# Reshaping a minibinder for an Hpt domain

A lone histidine stands out on the target's binding face, a stretch of helices where glutamates surround a patch of nonpolar and small side chains. The target is an Hpt domain-containing protein from Maridesulfovibrio sp., and the binder is a helical minibinder of 94 residues.

Target sequence: MPVFSRIKVTVEPEIYELVPVFMESLSSELAIMANCAEDRDYELMREMLHSSKGAALTFGFTVYAAELEVLHQHTLDRAEDEIRIVLIKLRKLLDNCVFIPAS

Starting binder: MRSYIEVLKEFKDEIEELVEQLADGASPSVLDMLRELVEDESLDPENFKRLFRIVFRLRKIYIKYIMGEISREEKEDKENAILEELREIIRENR

Predicted structure:
């Protein structure tokens, strides 16, 4: 699937105003996961990805949650190159998404 | 066209899960009060959104603490301020 300039994520209008704080949380947690990859701290990595996945599912960011599950599997396998690749994909998803309230 | 209350009831399981994810990072007093409020079916929609904001603030506090950006004392001070905000929500919801 080609990379679009924006990935559209539909969110319930009642929690749409919370998207900025939600996105800040994902960004902070992704930064921690990147450090965990460098330090091989897989226990903290798994804690952060679980936290991010819960929030992503709440806000309907299912493509991000799916990549977090891929990250989880690579962390279990200690697949360092694959971990780095998925972390790059996660950053691209955060940088290229736009949240749209459901009608 | 669903009411705020109907939509927020659907998010009850999600917010409960987010609160439980704080168990390793947040003080027991804060967690206990969050659990009580999430179970309160009479909570109005604006206060329910305040709970989401508080959950994300607690996640940020925990991250800063494990990164060494704030001390244990600073973390506890920030959590005590949140505890007071939670008490305000309980008072408003009566």
């Amino acid at each position: 699937m080609p990379v679009f300039s924006r990935i559209k994520v539909t969110v319930e209008p009642e929690i749409y105003e919370l998207v900025p704080v939600f996105m800040e949380s994902l960004s902070s947690e992704l930064a921690i996961m990147a450090n965990c990859a460098e330090d091989r701290d897989y226990e903290l990595m798994r804690e952060m990805l679980h936290s991010s996945k819960g929030a992503a599912l709440t806000f309907g960011f299912t493509v991000y949650a799916a990549e977090l599950e891929v990250l989880h599997q690579h962390t279990l396998d200690r697949a360092e190159d694959e971990i780095r690749i998925v972390l790059i994909k996660l950053r691209k998803l955060l940088d290229n998404c736009v949240f749209i309230p459901a009608s | 066209m669903r009411s705020y209350i109907e939509v927020l009831k659907e998010f009850k399981d999600e917010i409960e899960e987010l609160v439980e994810q704080l168990a390793d990072g947040a003080s027991p007093s804060v967690l206990d009060m969050l659990r009580e409020l999430v179970e309160d079916e009479s909570l109005d929609p604006e206060n329910f959104k305040r709970l989401f904001r508080i959950v994300f603030r607690l996640r940020k506090i925990y991250i800063k603490y494990i990164m060494g950006e704030i001390s244990r004392e600073e973390k506890e001070d920030k959590e005590n301020a949140i505890l007071e905000e939670l008490r305000e929500i309980i008072r408003e919801n009566r």

All structures here are computed, and the effect of each change is inferred from a prediction of the interface, not measured. Each variant is built on the baseline, the best design so far.

## Lys49 to Tyr

Does changing Lys49 to Tyr help or hurt binding? It hurts badly, according to the prediction. On binder helix 3, Lys49 lies against target Glu17 and forms a salt bridge with it. Tyrosine has no positive charge to offer, which may explain why the variant finds no reliable placement on the target.

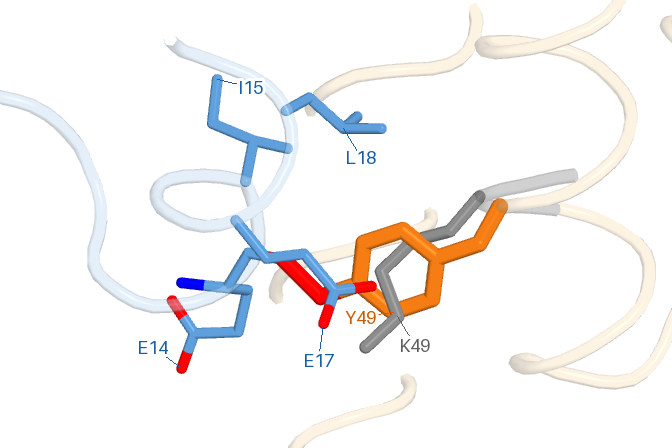
Binder Lys49 to Tyr near target Glu17 and Leu18, with the old side chain gray, the new one orange and target residues blue. Here and below, any dashes link polar atoms that lie close in one sampled model; only those that persist from model to model count as bonds in the text.

## Phe11 to Leu

Is Phe11 to Leu an improvement on the baseline? No, it is a long step backward in predicted binding. From binder helix 1, Phe11 touches target Glu12, Ile15 and Thr58. With leucine, the docking becomes uncertain. Both side chains are nonpolar, so the ring's size and shape probably matter.

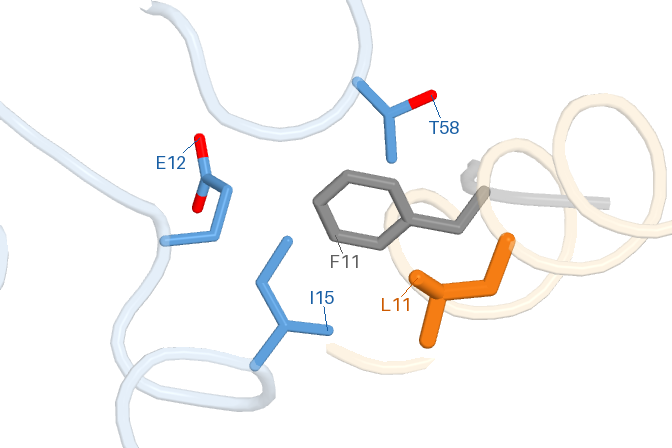
Binder Phe11 to Leu beside target Glu12, Ile15 and Thr58.

## Ile63 to Val

Can you tell whether Ile63 to Val damages the interface? It likely does not: predicted binding holds, and the baseline keeps isoleucine. Either side chain reaches from helix 3 to target Ile32, and in the variant binder Ile66 touches that residue too. One methyl group seems dispensable here.

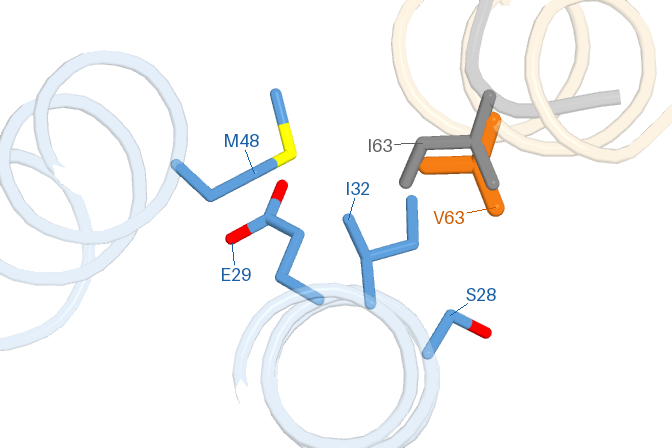
Binder Ile63 to Val near target Ser28, Glu29, Ile32 and Met48.

## Arg59 to Thr

Say we change Arg59 to Thr: gain, loss, or no real difference? A large predicted loss. This helix 3 arginine forms a salt bridge with target Glu29 and hydrogen bonds to target Ser25 and Ser51, including the latter's backbone. Short, neutral threonine presumably cannot span these partners, and no dependable complex emerges.

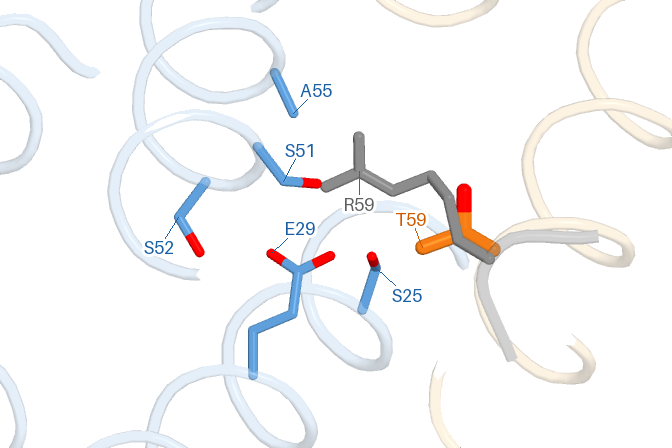
Binder Arg59 to Thr, laid onto the earlier pose, with target Ser25, Glu29 and Ser51.

## Arg59 to Pro

Does Arg59 to Pro compromise recognition of the target? Yes, severely in the model, which cannot settle on a bound arrangement. Like threonine, proline cannot reproduce arginine's polar network. It also lacks the backbone hydrogen that a helix uses for bonding, so it may distort helix 3.

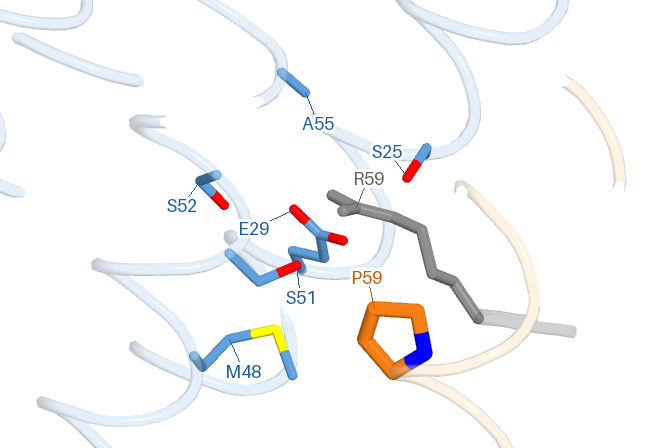
Binder Arg59 to Pro near target Ser25, Glu29 and Ser51.

## Phe56 to Lys

Does Phe56 to Lys hurt or help? It hurts predicted binding greatly. Phe56, midway along helix 3, nestles among target Val21, Phe22, Ser25, Ala55 and Phe59. Burying a charge in this mostly oily patch is probably costly, and the variant has no trustworthy docking.

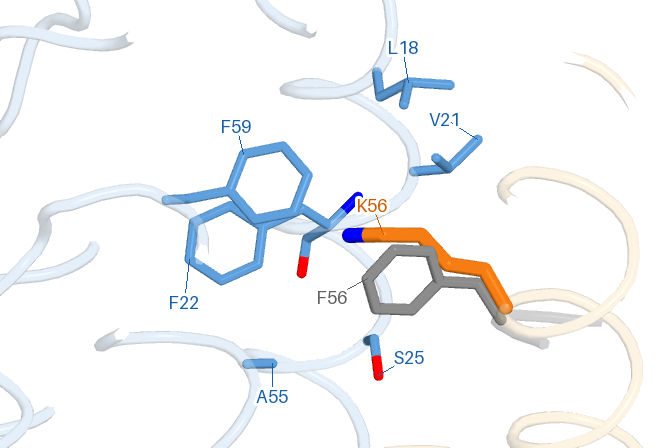
Binder Phe56 to Lys, laid onto the earlier pose, with target Val21, Phe22 and Phe59.

## Tyr62 to Val

Does Tyr62 to Val improve on the baseline? No, it is a major predicted setback, leaving the binder's position in doubt. Tyr62 on helix 3 rests against target Glu47 and hydrogen bonds to it. Valine gives up both ring and hydroxyl, so this variant alone cannot show which matters.

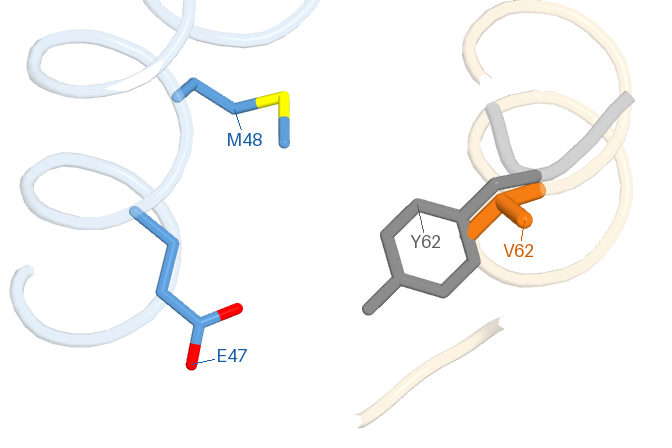
Binder Tyr62 to Val beside target Glu47 and Met48.

## Leu18 to Val

Would Leu18 to Val damage the interface? Yes, binding is expected to suffer heavily. Leu18 on helix 1 covers target Gly54 and Ala55, small residues that leave room for an incoming side chain. Valine is shorter and less suited to helices, and either trait could explain why no convincing complex forms.

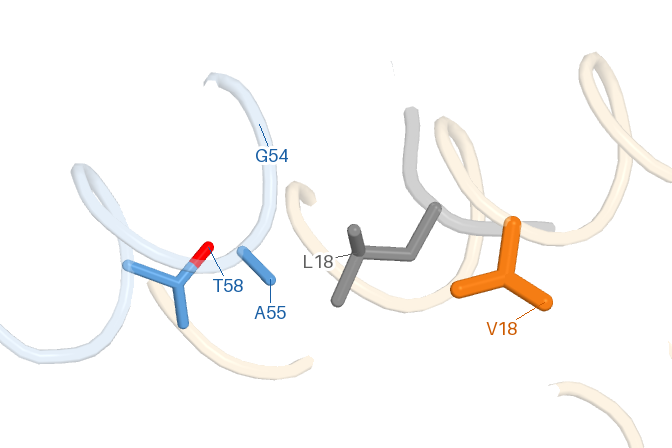
Binder Leu18 to Val, laid onto the earlier pose, with target Gly54, Ala55 and Thr58.

## Glu14 to Lys

Suppose we change binder Glu14 to Lys: gain, loss, or neither? A predicted gain, and the variant becomes the baseline. This helix 1 position touches target Thr58 before and after, while binder Phe11 loses its contact with that threonine. The contacts do not explain the gain, but removing a negative charge plausibly eases repulsion from this glutamate-rich face.

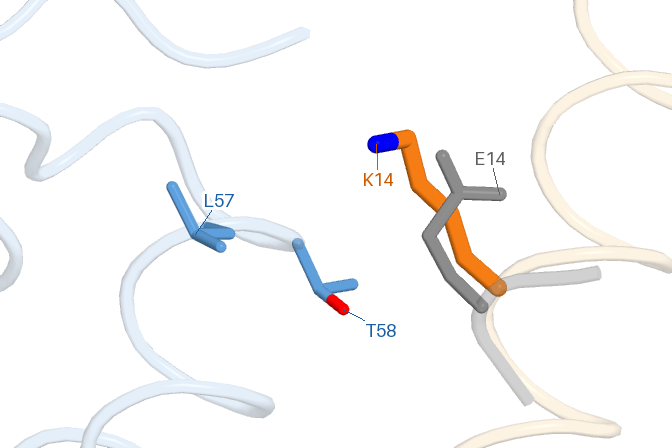
Binder Glu14 to Lys beside target Leu57 and Thr58.

## Leu18 to Asn

Does Leu18 to Asn compromise recognition? Yes, predicted recognition falls sharply. Asparagine hydrogen bonds to target Thr58 but gives up leucine's cover of target Gly54 and Ala55. Binder Gln21 also loses its bond to the backbone of target His50, and binder Asp24 comes near the like-charged target Glu47. Together with valine, this suggests that the position needs both reach and nonpolar character.

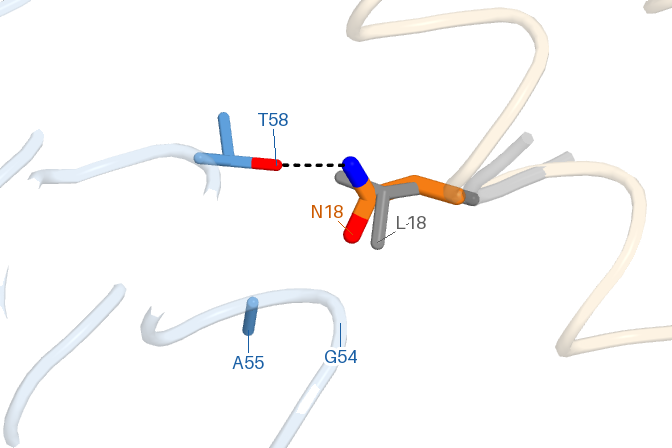
Binder Leu18 to Asn near target Gly54, Ala55 and Thr58.

## Val30 to Ala

Does Val30 to Ala help or hurt? It hurts predicted binding. Neither side chain makes lasting contact with the target from helix 2, yet binder Phe52 loses touch with target Phe59, while binder Ile63 meets target Glu29. The effect may be indirect, through the packing of the binder's own helices.

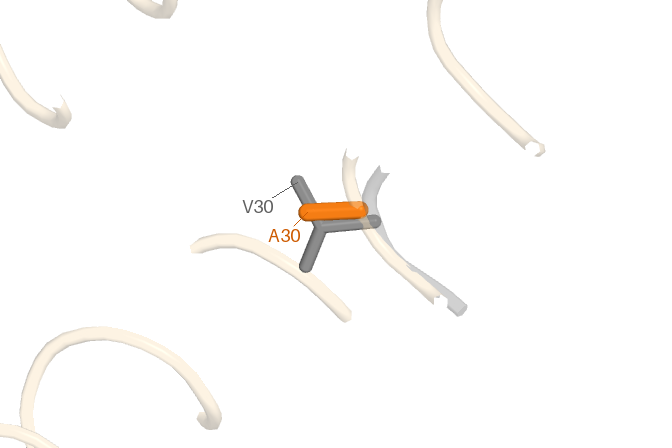
Binder Val30 to Ala, with no target residue close enough to draw.

## Glu10 to Leu

Is Glu10 to Leu an improvement on the baseline? Yes, a large predicted improvement, carried forward alongside Lys14. Glu10 on helix 1 has no stable target partner, whereas leucine lies against target Glu12 and Glu14. It probably helps by removing repulsion and covering the carbon stems of those glutamates.

Elsewhere, binder Arg2 gains a salt bridge to target Glu14, and binder Lys14 reaches target Ile15. Some contacts disappear, including binder Gln21's bond to the target His50 backbone, so that bond appears expendable.

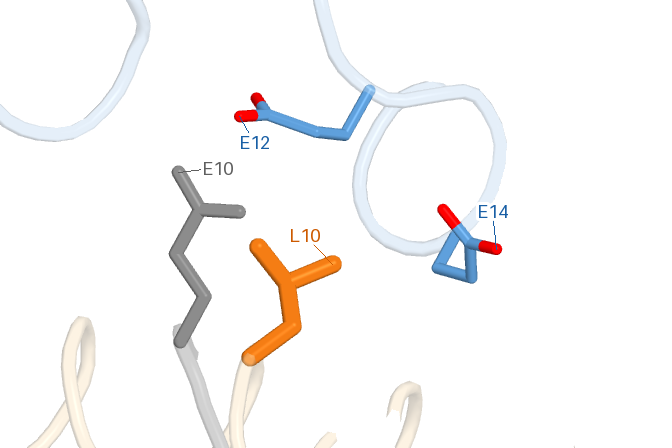
Binder Glu10 to Leu, with the old binder laid onto the new pose, beside target Glu12 and Glu14.

## Phe56 to Ser

Can you tell whether Phe56 to Ser damages the interface? It does: predicted binding suffers greatly, and the binder has no clear placement. Small, polar serine cannot replace a ring set against target Val21, Phe22, Ser25 and Phe59. Since lysine fails too, the shared problem is probably the loss of nonpolar bulk.

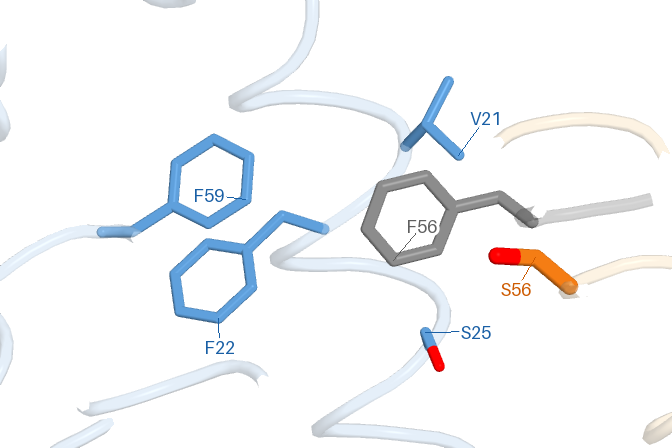
Binder Phe56 to Ser among target Val21, Phe22, Ser25 and Phe59.

## Lys14 to Arg

Say we change Lys14 to Arg: gain, loss, or no real difference? A predicted loss. In the current baseline, Lys14 touches target Glu12, Ile15 and Thr58 and hydrogen bonds to the Thr58 backbone. Arginine keeps only the threonine contacts, and binder Arg2 loses its salt bridge to target Glu14. With the charge unchanged, lysine's slimmer tip seems the better fit.

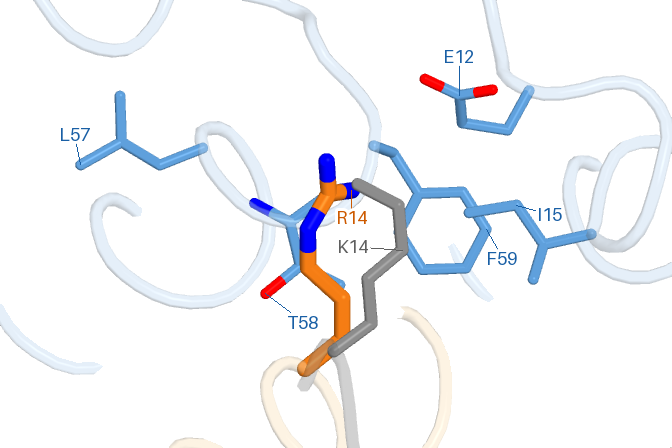
Binder Lys14 to Arg near target Glu12, Ile15 and Thr58.

## Lys60 to Phe

Does Lys60 to Phe compromise recognition? Yes, by a wide margin in the prediction. Lys60 on helix 3 forms a salt bridge with target Glu24. Phenylalanine touches more residues, target Val21, Glu24 and Ser25, but that added contact apparently cannot repay the lost charge pairing.

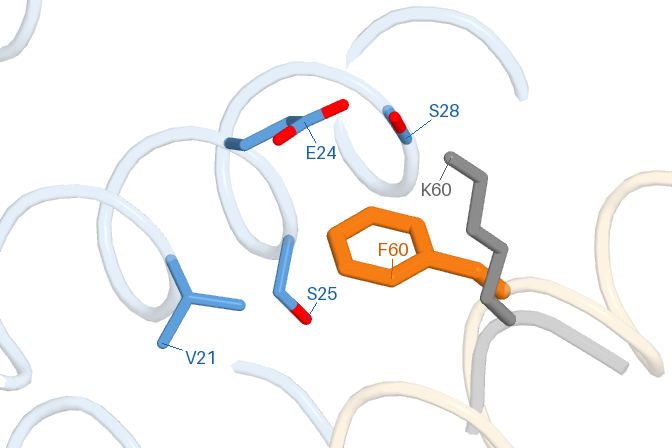
Binder Lys60 to Phe beside target Val21, Glu24 and Ser25.

## Tyr62 to Phe

Does Tyr62 to Phe hurt or help? Neither: predicted binding is about level, and tyrosine stays. Phenylalanine gives up the hydrogen bond to target Glu47 and leans on target Met48 instead. Set beside the valine variant, this suggests that the ring matters more than the hydroxyl.

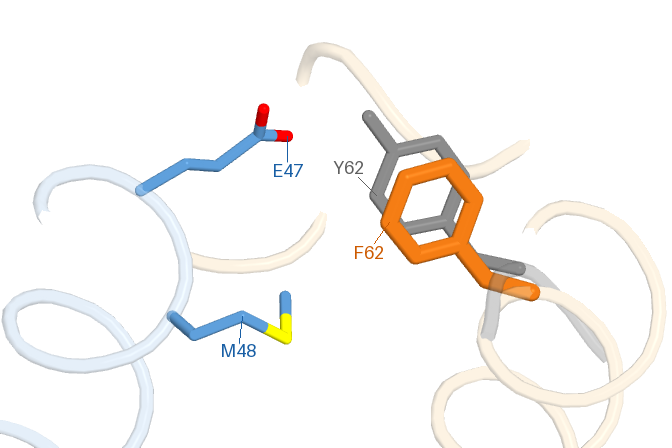
Binder Tyr62 to Phe beside target Glu47 and Met48.

## Arg2 to Asn

Is Arg2 to Asn an improvement on the baseline? No, it is a predicted step backward. In the loop at the binder's start, a salt bridge to target Glu14 becomes a hydrogen bond from a neutral side chain. This acidic edge seems to prefer a full positive charge.

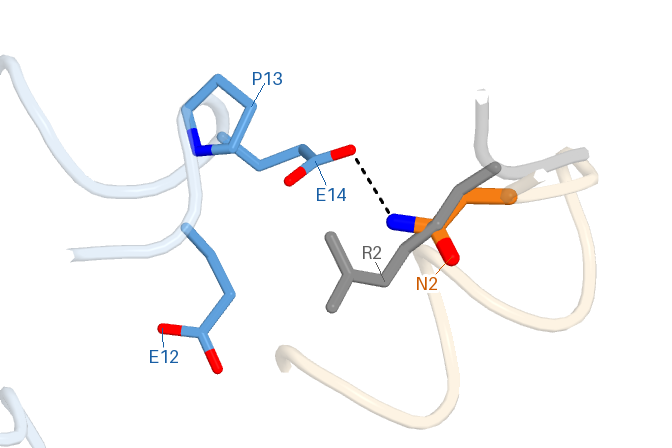
Binder Arg2 to Asn near target Glu12, Pro13 and Glu14.

## Gly25 to Gln

Would Gly25 to Gln damage the interface? No, it is predicted to benefit binding, and it joins the baseline. Gly25, in the loop after helix 1, has no persistent target contact. Glutamine only grazes target Glu47, Met48 and Ser51, while binder Leu10 loses contact with target Glu14. These contacts hardly explain the gain, though replacing flexible glycine might steady the loop.

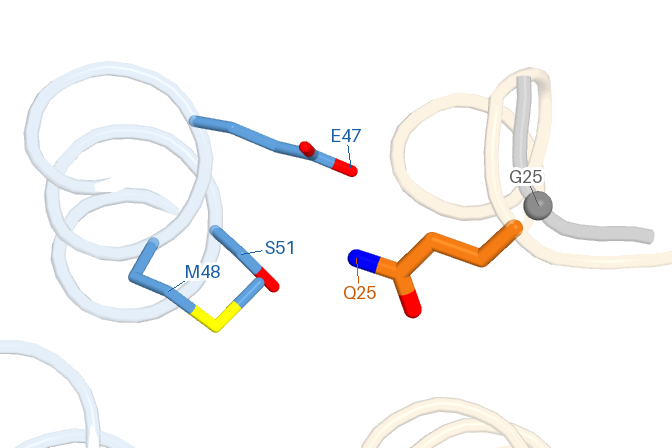
Binder Gly25 to Gln near target Glu47, Met48 and Ser51.

## What this target asks of a binder

The best design combines Glu10 to Leu, Glu14 to Lys and Gly25 to Gln. Its interface is confidently modelled, and its predicted binding is far better than the starting design's.

Final binder: MRSYIEVLKLFKDKIEELVEQLADQASPSVLDMLRELVEDESLDPENFKRLFRIVFRLRKIYIKYIMGEISREEKEDKENAILEELREIIRENR

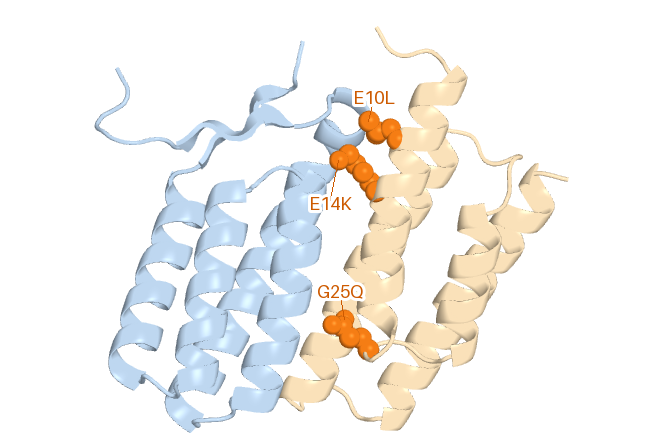
The final complex, with the target pale blue, the binder pale orange and side chains that differ from the start as orange spheres.

On binder helix 3, the predictions favor Phe56 in the target's nonpolar patch, Arg59 spanning target Ser25, Glu29 and Ser51, and an aromatic ring at position 62. They also favor binder Lys49 and Lys60 opposite target Glu17 and Glu24, while binder position 63 accepts isoleucine or valine.

On helix 1, they favor nonpolar Leu10, Phe11 and Leu18, with lysine over glutamate or arginine at position 14. Elsewhere on the binder, they prefer Arg2, Gln25 and Val30, although the last two have little or no direct contact with the target.

They argue against placing acidic side chains near the target's Glu12 and Glu14, shrinking the nonpolar anchors or making them polar, and trading salt bridges for aromatic bulk.